# An antibody Fv against N(4)-acetylcytidine amidohydrolase

The starting design is an antibody Fv that sits on Shewanella N(4)-acetylcytidine amidohydrolase mainly through its heavy-chain loops, with the light chain at the edge.

Target: MLTKITFFERFEQDILSGAKTITLRDEAESHVFAGQILPVSTFEDDRWFCDIEVIEVVPVLFSELTEQHAAQENMTLPELRRVIQEIYPGLEQLFQIRFCLVQ

Starting design: VH: QVQLVQSGAEVKKPGSSVKVSCKASGGTINNALVSWVRQAPGQGLEYLGWIIPYDGKTKYNEKFKGRVTITADKSTSTAYMELSSLRSEDTAVYYCARVPEFFGTPAHAADYWGQGTMVTVSS VL: DVVMTQSPLSLPVTLGQPASISCRSSQSLLDSNGNSALYWFQQRPGQSPRRLIYKASNRDSGVPDRFSGSGSGTDFTLKISRVEAEDVGVYYCMQDLNGQITFGQGTKLEIK

The predicted pose of the binder on its target:
Amino acid sequence: MLTKITFFERFEQDILSGAKTITLRDEAESHVFAGQILPVSTFEDDRWFCDIEVIEVVPVLFSELTEQHAAQENMTLPELRRVIQEIYPGLEQLFQIRFCLVQ
Amino acid sequence: QVQLVQSGAEVKKPGSSVKVSCKASGGTINNALVSWVRQAPGQGLEYLGWIIPYDGKTKYNEKFKGRVTITADKSTSTAYMELSSLRSEDTAVYYCARVPEFFGTPAHAADYWGQGTMVTVSS
Amino acid sequence: DVVMTQSPLSLPVTLGQPASISCRSSQSLLDSNGNSALYWFQQRPGQSPRRLIYKASNRDSGVPDRFSGSGSGTDFTLKISRVEAEDVGVYYCMQDLNGQITFGQGTKLEIK
Repeated sequence: MLTKITFFERFEQDILSGAKTITLRDEAESHVFAGQILPVSTFEDDRWFCDIEVIEVVPVLFSELTEQHAAQENMTLPELRRVIQEIYPGLEQLFQIRFCLVQ
Repeated sequence: QVQLVQSGAEVKKPGSSVKVSCKASGGTINNALVSWVRQAPGQGLEYLGWIIPYDGKTKYNEKFKGRVTITADKSTSTAYMELSSLRSEDTAVYYCARVPEFFGTPAHAADYWGQGTMVTVSS
Repeated sequence: DVVMTQSPLSLPVTLGQPASISCRSSQSLLDSNGNSALYWFQQRPGQSPRRLIYKASNRDSGVPDRFSGSGSGTDFTLKISRVEAEDVGVYYCMQDLNGQITFGQGTKLEIK
């Protein structure tokens, strides 16, 4: 079970502003549940910057990725597909984690 | 295809410093984490530290007691490792390695390694 | 500091026979997701290291299927089902739990 989530610092503002409410993970990093509260830290120096509530966790097939998924990762869809296959060749399933800030 | 090209071999005297460069070609290091690792002749691999070129943040292996400094130049996709107060024990091949980003966090370990830079410390 | 211990340190193998390399960590490598932050690298003579296995059991791109990784927590194994001449080199396990990277001593695989 995941006890915190981290992002590179450059995503902090997107998360705090509500522009980023979805992230994609492989199966290994998908063990969260709806209603779970997670502290969020920057990767660079492990600095806490907010808490999020997990709204849902759903599987997403690689073949069914959309431009909306890519936009949440600051990419085009062709770029997103290429990056996933470069890092994890043959990966067929990802997990979408939708979240909101805890106010 | 991304390649990491390192600067050439160096011969240094004890007490001096060395600065090794690591340039990405065919791609960039800006959306990645760059690690530095060394290998003394006939010995195993030893971690030195990393940098995130996007923001310049670093983390170092405490063993080196502040002797290592890692920097990056985003405009040239080049990372640098400087080791000061050189000793004969610092004779090694120095490698840079890239860890790519996966959904806002580093992916699993380095996927590309530089060719290595031999640094020889002798009087 | 997490200490990584490999055995054997020297592994002479006959071509076509299996090989097995053990790696043990001084503490659990299970991360907050329940994955083991354990990696295997191959270094052929005169070459840079190459990633073989990530997260204990996942083969990297272009790694032949004769390589497999297993284990969890503190005890890990790299297996080569049929050793080929190109497999000569040194194999390292590595952990990166919490960003603190350490390597095992290396296992030198040789053809006898």

All structures and binding effects here are predicted, not measured. Numbering runs sequentially along each chain; H: and L: mark the binder's heavy and light chains, and unprefixed residues are the target's.

In CDR-H3, H:Phe102 lies against Ile87, Tyr88 and Leu94, and H:Phe103 against Leu24 and Ile84. H:Glu101 forms a salt bridge with Arg10, and H:Gly104 pairs backbone to backbone with Phe8. CDR-H2 covers Phe43 and Glu44, while CDR-L1 reaches the target's N-terminus. This design is the current lead as we begin.

1. H:N31Y + H:T105I + H:A107S + L:D60A yields a binder predicted to match the current lead. H:Tyr31 reaches Arg10 and Met75, H:Ile105 settles against Thr6 and H:Ser107 against Ile87, while L:Ala60 stays clear. Losing H:Trp50's contact with Phe43 and H:His108's hydrogen bond to Asp26 may offset those gains. The set is dropped.

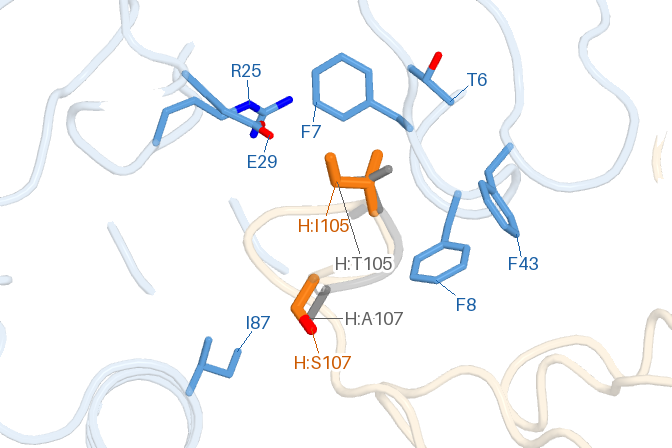
H:T105I and H:A107S near Thr6, Phe8 and Ile87, with old side chains gray, new ones orange and target residues blue. Only one of the repeated predictions is pictured each time, with dashes for its possible hydrogen bonds; the text goes by what most predictions agree on, which may be fewer bonds.

2. By the model's reckoning, the H:A109K variant binds about as well as the current lead. Lysine is long enough to reach Tyr88, where alanine had no steady partner, but H:Trp50 and H:Ile52 come off Phe43. The lead stands.

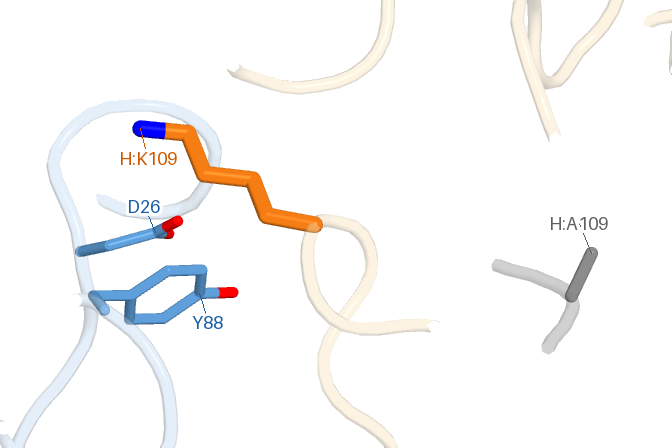
H:A109K beside Asp26 and Tyr88, with the old binder overlaid on the new pose.

3. What H:I52Y + H:Y54A + L:S32H + L:N35W does, basically, is leave predicted binding as it was. H:Tyr52 picks up Arg10 as H:Ala54 largely releases it, but gives up Phe43 and Glu44. L:His32 bonds to Thr3 through its backbone, and L:Trp35 leans on Ala28. It looks like an even trade and is not kept.

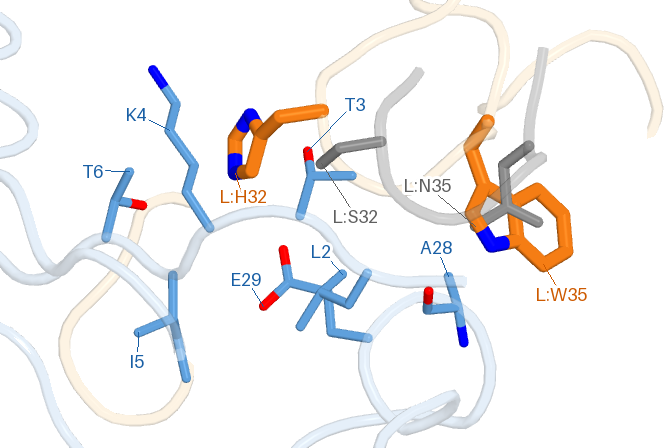
L:S32H and L:N35W near Thr3, Lys4 and Ala28.

4. H:Y54I appears inconsequential for modelled binding. Isoleucine rests on Arg10 as tyrosine did, suggesting the ring is dispensable here. The lead is unchanged.

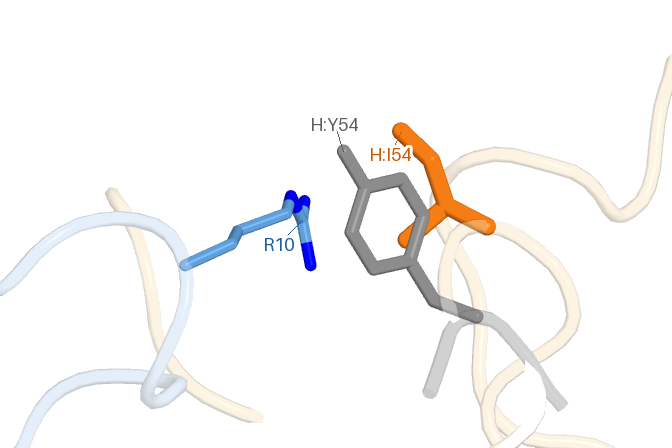
H:Y54I beside Arg10.

5. H:F102W + H:P106I + L:N35L + L:Y54F is likely a setback, by the prediction. Tryptophan touches more of the target, and H:Ile106 keeps proline's partners, but H:Phe103 loses its backbone hydrogen bond to Arg25. The light chain also gives up its bond to Ala28 and its contact with Tyr88. Any of these losses could contribute, and the set is discarded.

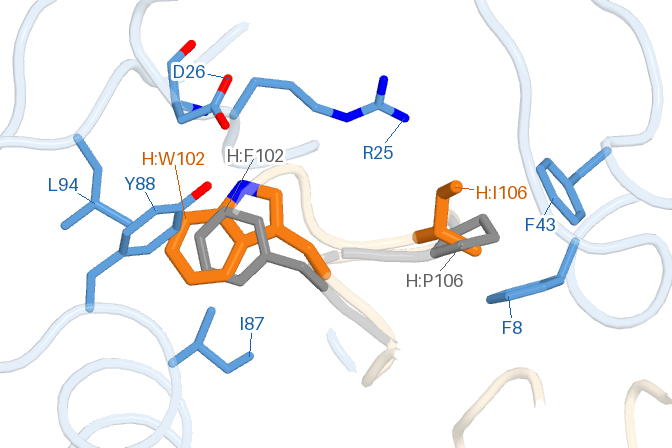
H:F102W and H:P106I among Phe8, Arg25, Phe43, Ile87 and Tyr88.

6. H:I52W + H:P100L + H:F102L + H:F103Y yields a far looser predicted binder and is dropped. The complex cannot be placed reliably, so there are no new contacts to interpret. Burying a hydroxyl among H:Phe103's mostly hydrophobic neighbours could be costly, but that is conjecture.

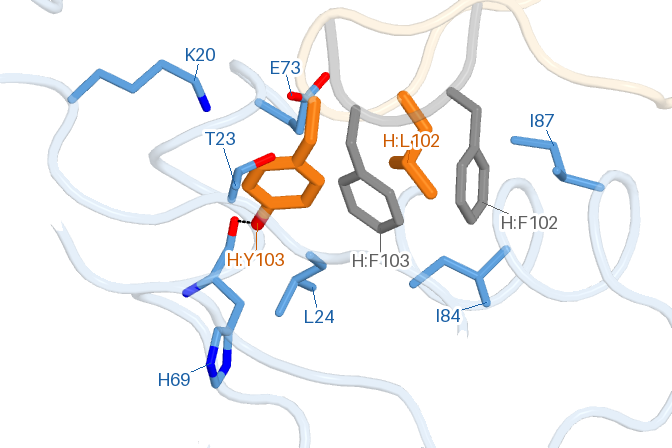
H:F103Y and H:F102L with Leu24, Glu73, Ile84 and Ile87.

7. The model rates H:Y54I + H:T105G + H:H108D + L:S32A about level with the current lead. L:Ala32 gains backbone hydrogen bonds to Thr3 and touches Lys4, while H:Asp108 retains only histidine's hydrogen bond to Tyr88. H:Ile54 still meets Arg10, and H:Gly105 merely grazes Phe8. Gains and losses seem to cancel, and nothing carries forward.

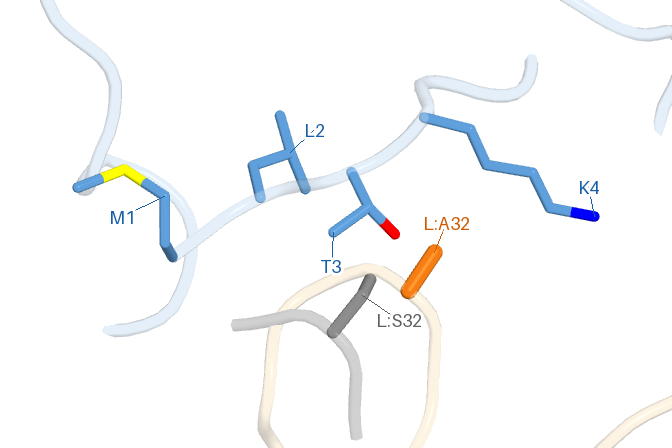
L:S32A beside Met1, Leu2, Thr3 and Lys4.

8. What H:P100V + H:E101Y + L:N33K + L:Y54L does is reduce predicted binding. H:Val100 keeps Ile87 and L:Lys33 finds a salt bridge with Glu29, but H:Tyr101 forfeits the one with Arg10, and L:Leu54 leaves Tyr88. The Fv shifts, and H:Gly104's pairing with Phe8 breaks. The central losses plausibly outweigh the new charge pair, and the lead stays.

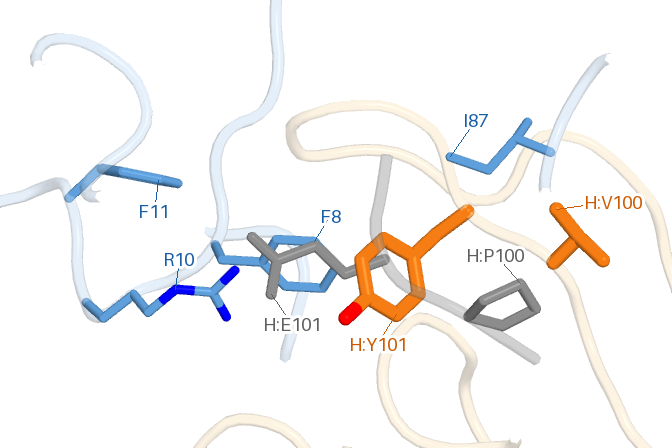
H:E101Y and H:P100V near Phe8, Arg10, Phe11 and Ile87.

9. H:I52R + H:D55R + H:G104L + L:N33L appears severely detrimental to computed binding. Arginines might seem suited to nearby Glu9 and Glu44, yet no dependable binding mode emerges. Leucine may not fit where glycine approaches Phe8's backbone, though no mutation can be singled out. All are dropped.

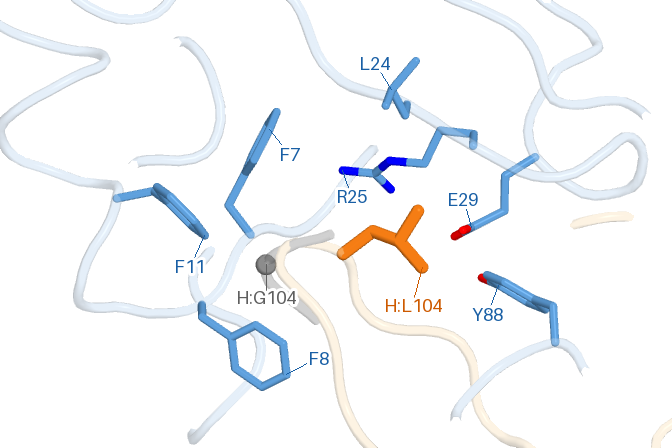
H:G104L with Phe7, Phe8, Leu24 and Arg25.

10. H:P100L + H:A109K + L:S32A + L:G99N is likely an improvement, according to the model. Where proline touched only Ile87, H:Leu100 spans Val83, Glu86 and Ile87 along one helix face. L:Asn99 brings in CDR-L3, its amide bonding to the backbone of Phe43 and Glu44. H:Lys109 reaches Tyr88, and L:Ala32 engages Thr3 and Lys4. Those last two appeared in neutral steps, making the leucine and asparagine attractive explanations, though neither is isolated. This becomes the current lead.

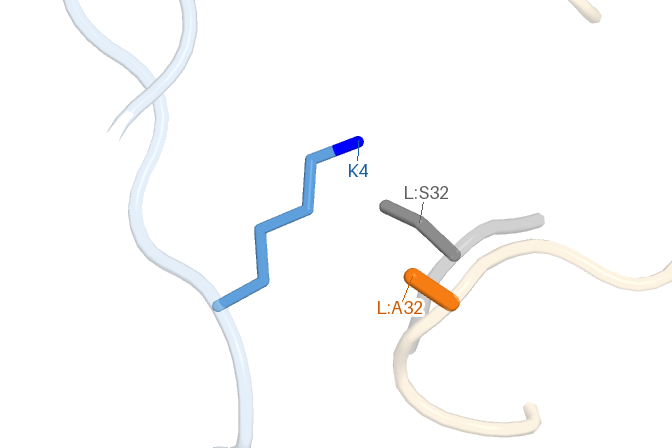
L:S32A beside Lys4, with the old binder overlaid on the new pose.

11. H:Y54I, applied to this binder, yields tighter predicted binding and is kept. Tyrosine here touches both Arg10 and Asn74, whereas isoleucine touches only Arg10. The same mutation was neutral in step 4, so its value depends on the background. Perhaps the ring now crowds Asn74, but the contacts alone do not explain the gain.

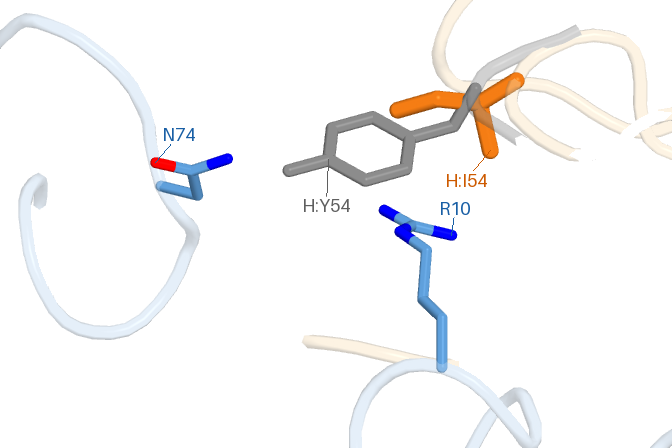
H:Y54I near Arg10 and Asn74.

12. By the model's reckoning, H:N31L + H:K59Y + H:F102Y + H:K109R binds far more weakly than the current lead. H:Leu31 adds Val83, H:Tyr59 finds no steady partner, and H:Tyr102 exchanges Ile87 for Leu24, Arg25 and Leu94. The Fv moves, with H:Arg109 meeting Phe43 instead of Tyr88, while H:Trp50 loses Phe43 and H:Leu100 loses Val83. That rearrangement may be the cost, and the set is discarded.

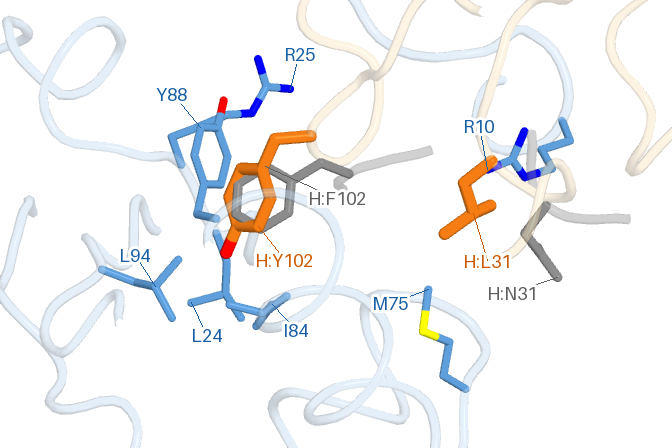
H:F102Y and H:N31L among Leu24, Arg25, Met75, Ile84 and Tyr88.

13. What H:G104W + H:P106M + H:H108K + H:Y112K does is sharply reduce predicted binding. Tryptophan contacts Thr6, Phe7, Phe8 and Phe43, but glycine's backbone bonds to Phe8 and Glu73 vanish. H:Met106 leaves Phe8 and Phe43, H:Lys108 loses histidine's bond to Glu29, and H:Lys112 only brushes Glu86. Extra bulk seems a poor substitute for the loop's close fit. The lead holds.

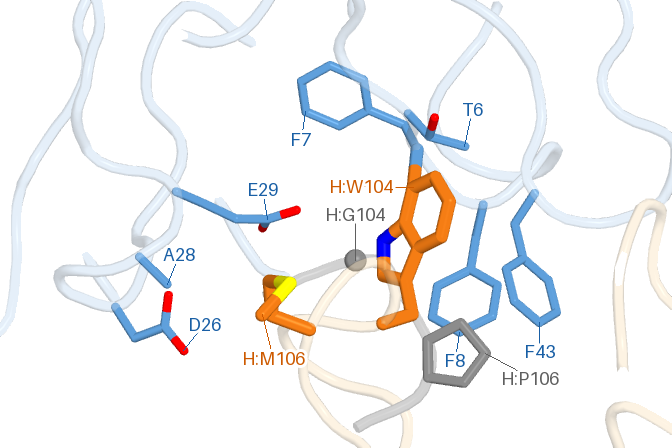
H:G104W and H:P106M near Phe7, Phe8, Glu29 and Phe43, with the old binder overlaid on the new pose.

14. H:N31Y + H:F102V + H:T105I + H:D111E appears beneficial to modelled binding. H:Tyr31 keeps Met75 and adds a hydrogen bond to Glu79, H:Ile105 nestles against Thr6 and Phe7, and H:Glu111 makes no steady contact. H:Val102 sits on Val83 and Ile87, and its smaller size may help H:Phe103 regain the backbone bond to Arg25. H:N31Y and H:T105I also belonged to the neutral first step, so credit stays with the combination, which is kept.

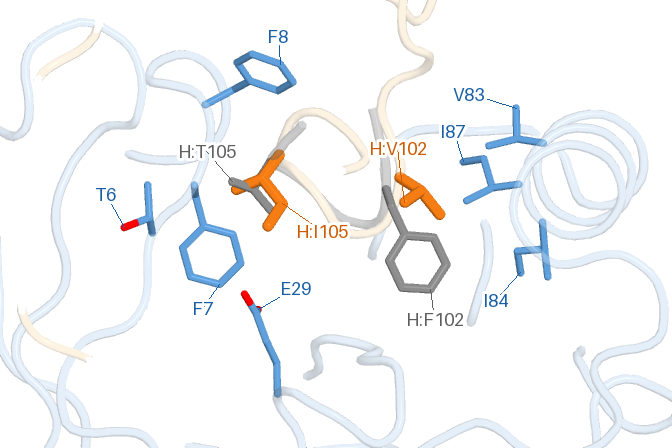
H:F102V and H:T105I near Thr6, Phe7, Val83 and Ile87.

The best design combines steps 10, 11 and 14. It has a confidently modelled interface and is predicted to bind far better than the start.

Final design: VH: QVQLVQSGAEVKKPGSSVKVSCKASGGTINYALVSWVRQAPGQGLEYLGWIIPIDGKTKYNEKFKGRVTITADKSTSTAYMELSSLRSEDTAVYYCARVLEVFGIPAHKAEYWGQGTMVTVSS VL: DVVMTQSPLSLPVTLGQPASISCRSSQSLLDANGNSALYWFQQRPGQSPRRLIYKASNRDSGVPDRFSGSGSGTDFTLKISRVEAEDVGVYYCMQDLNNQITFGQGTKLEIK

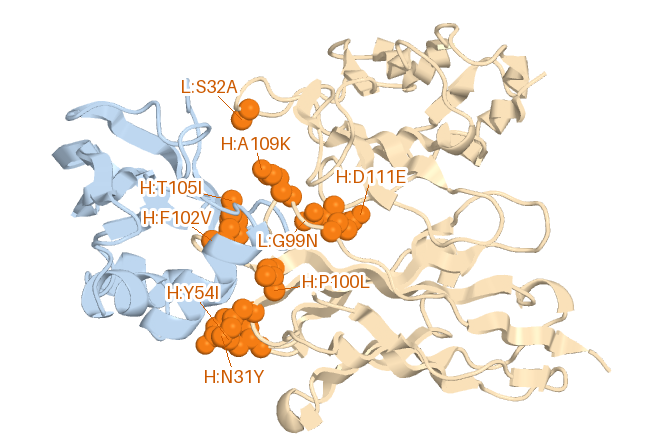
The final complex, with the target pale blue, the binder pale orange and side chains that differ from the start as orange spheres.

The predictions favor a preserved CDR-H3 core: acidic H:Glu101 facing Arg10, aromatic H:Phe103 against Leu24 and Ile84, tiny H:Gly104 pairing with Phe8, and H:Pro106 on Phe8 and Phe43. Around it they favor aliphatic side chains, with H:Leu100 and H:Val102 on the Val83–Ile87 helix, H:Ile105 on Thr6 and Phe7, and H:Ile54 on Arg10. At the rim, H:Tyr31, L:Asn99 and the backbone of L:Ala32 supply hydrogen bonds, while H:Lys109 reaches Tyr88. Only H:Ile54 shows a benefit in isolation, and only in the later background.

The predictions disfavor combinations that enlarge H:Gly104, remove H:Glu101's charge, or put larger aromatics at H:102 or H:103. Extra side-chain contact does not seem to repay losing the loop's backbone bonds or shifting the Fv.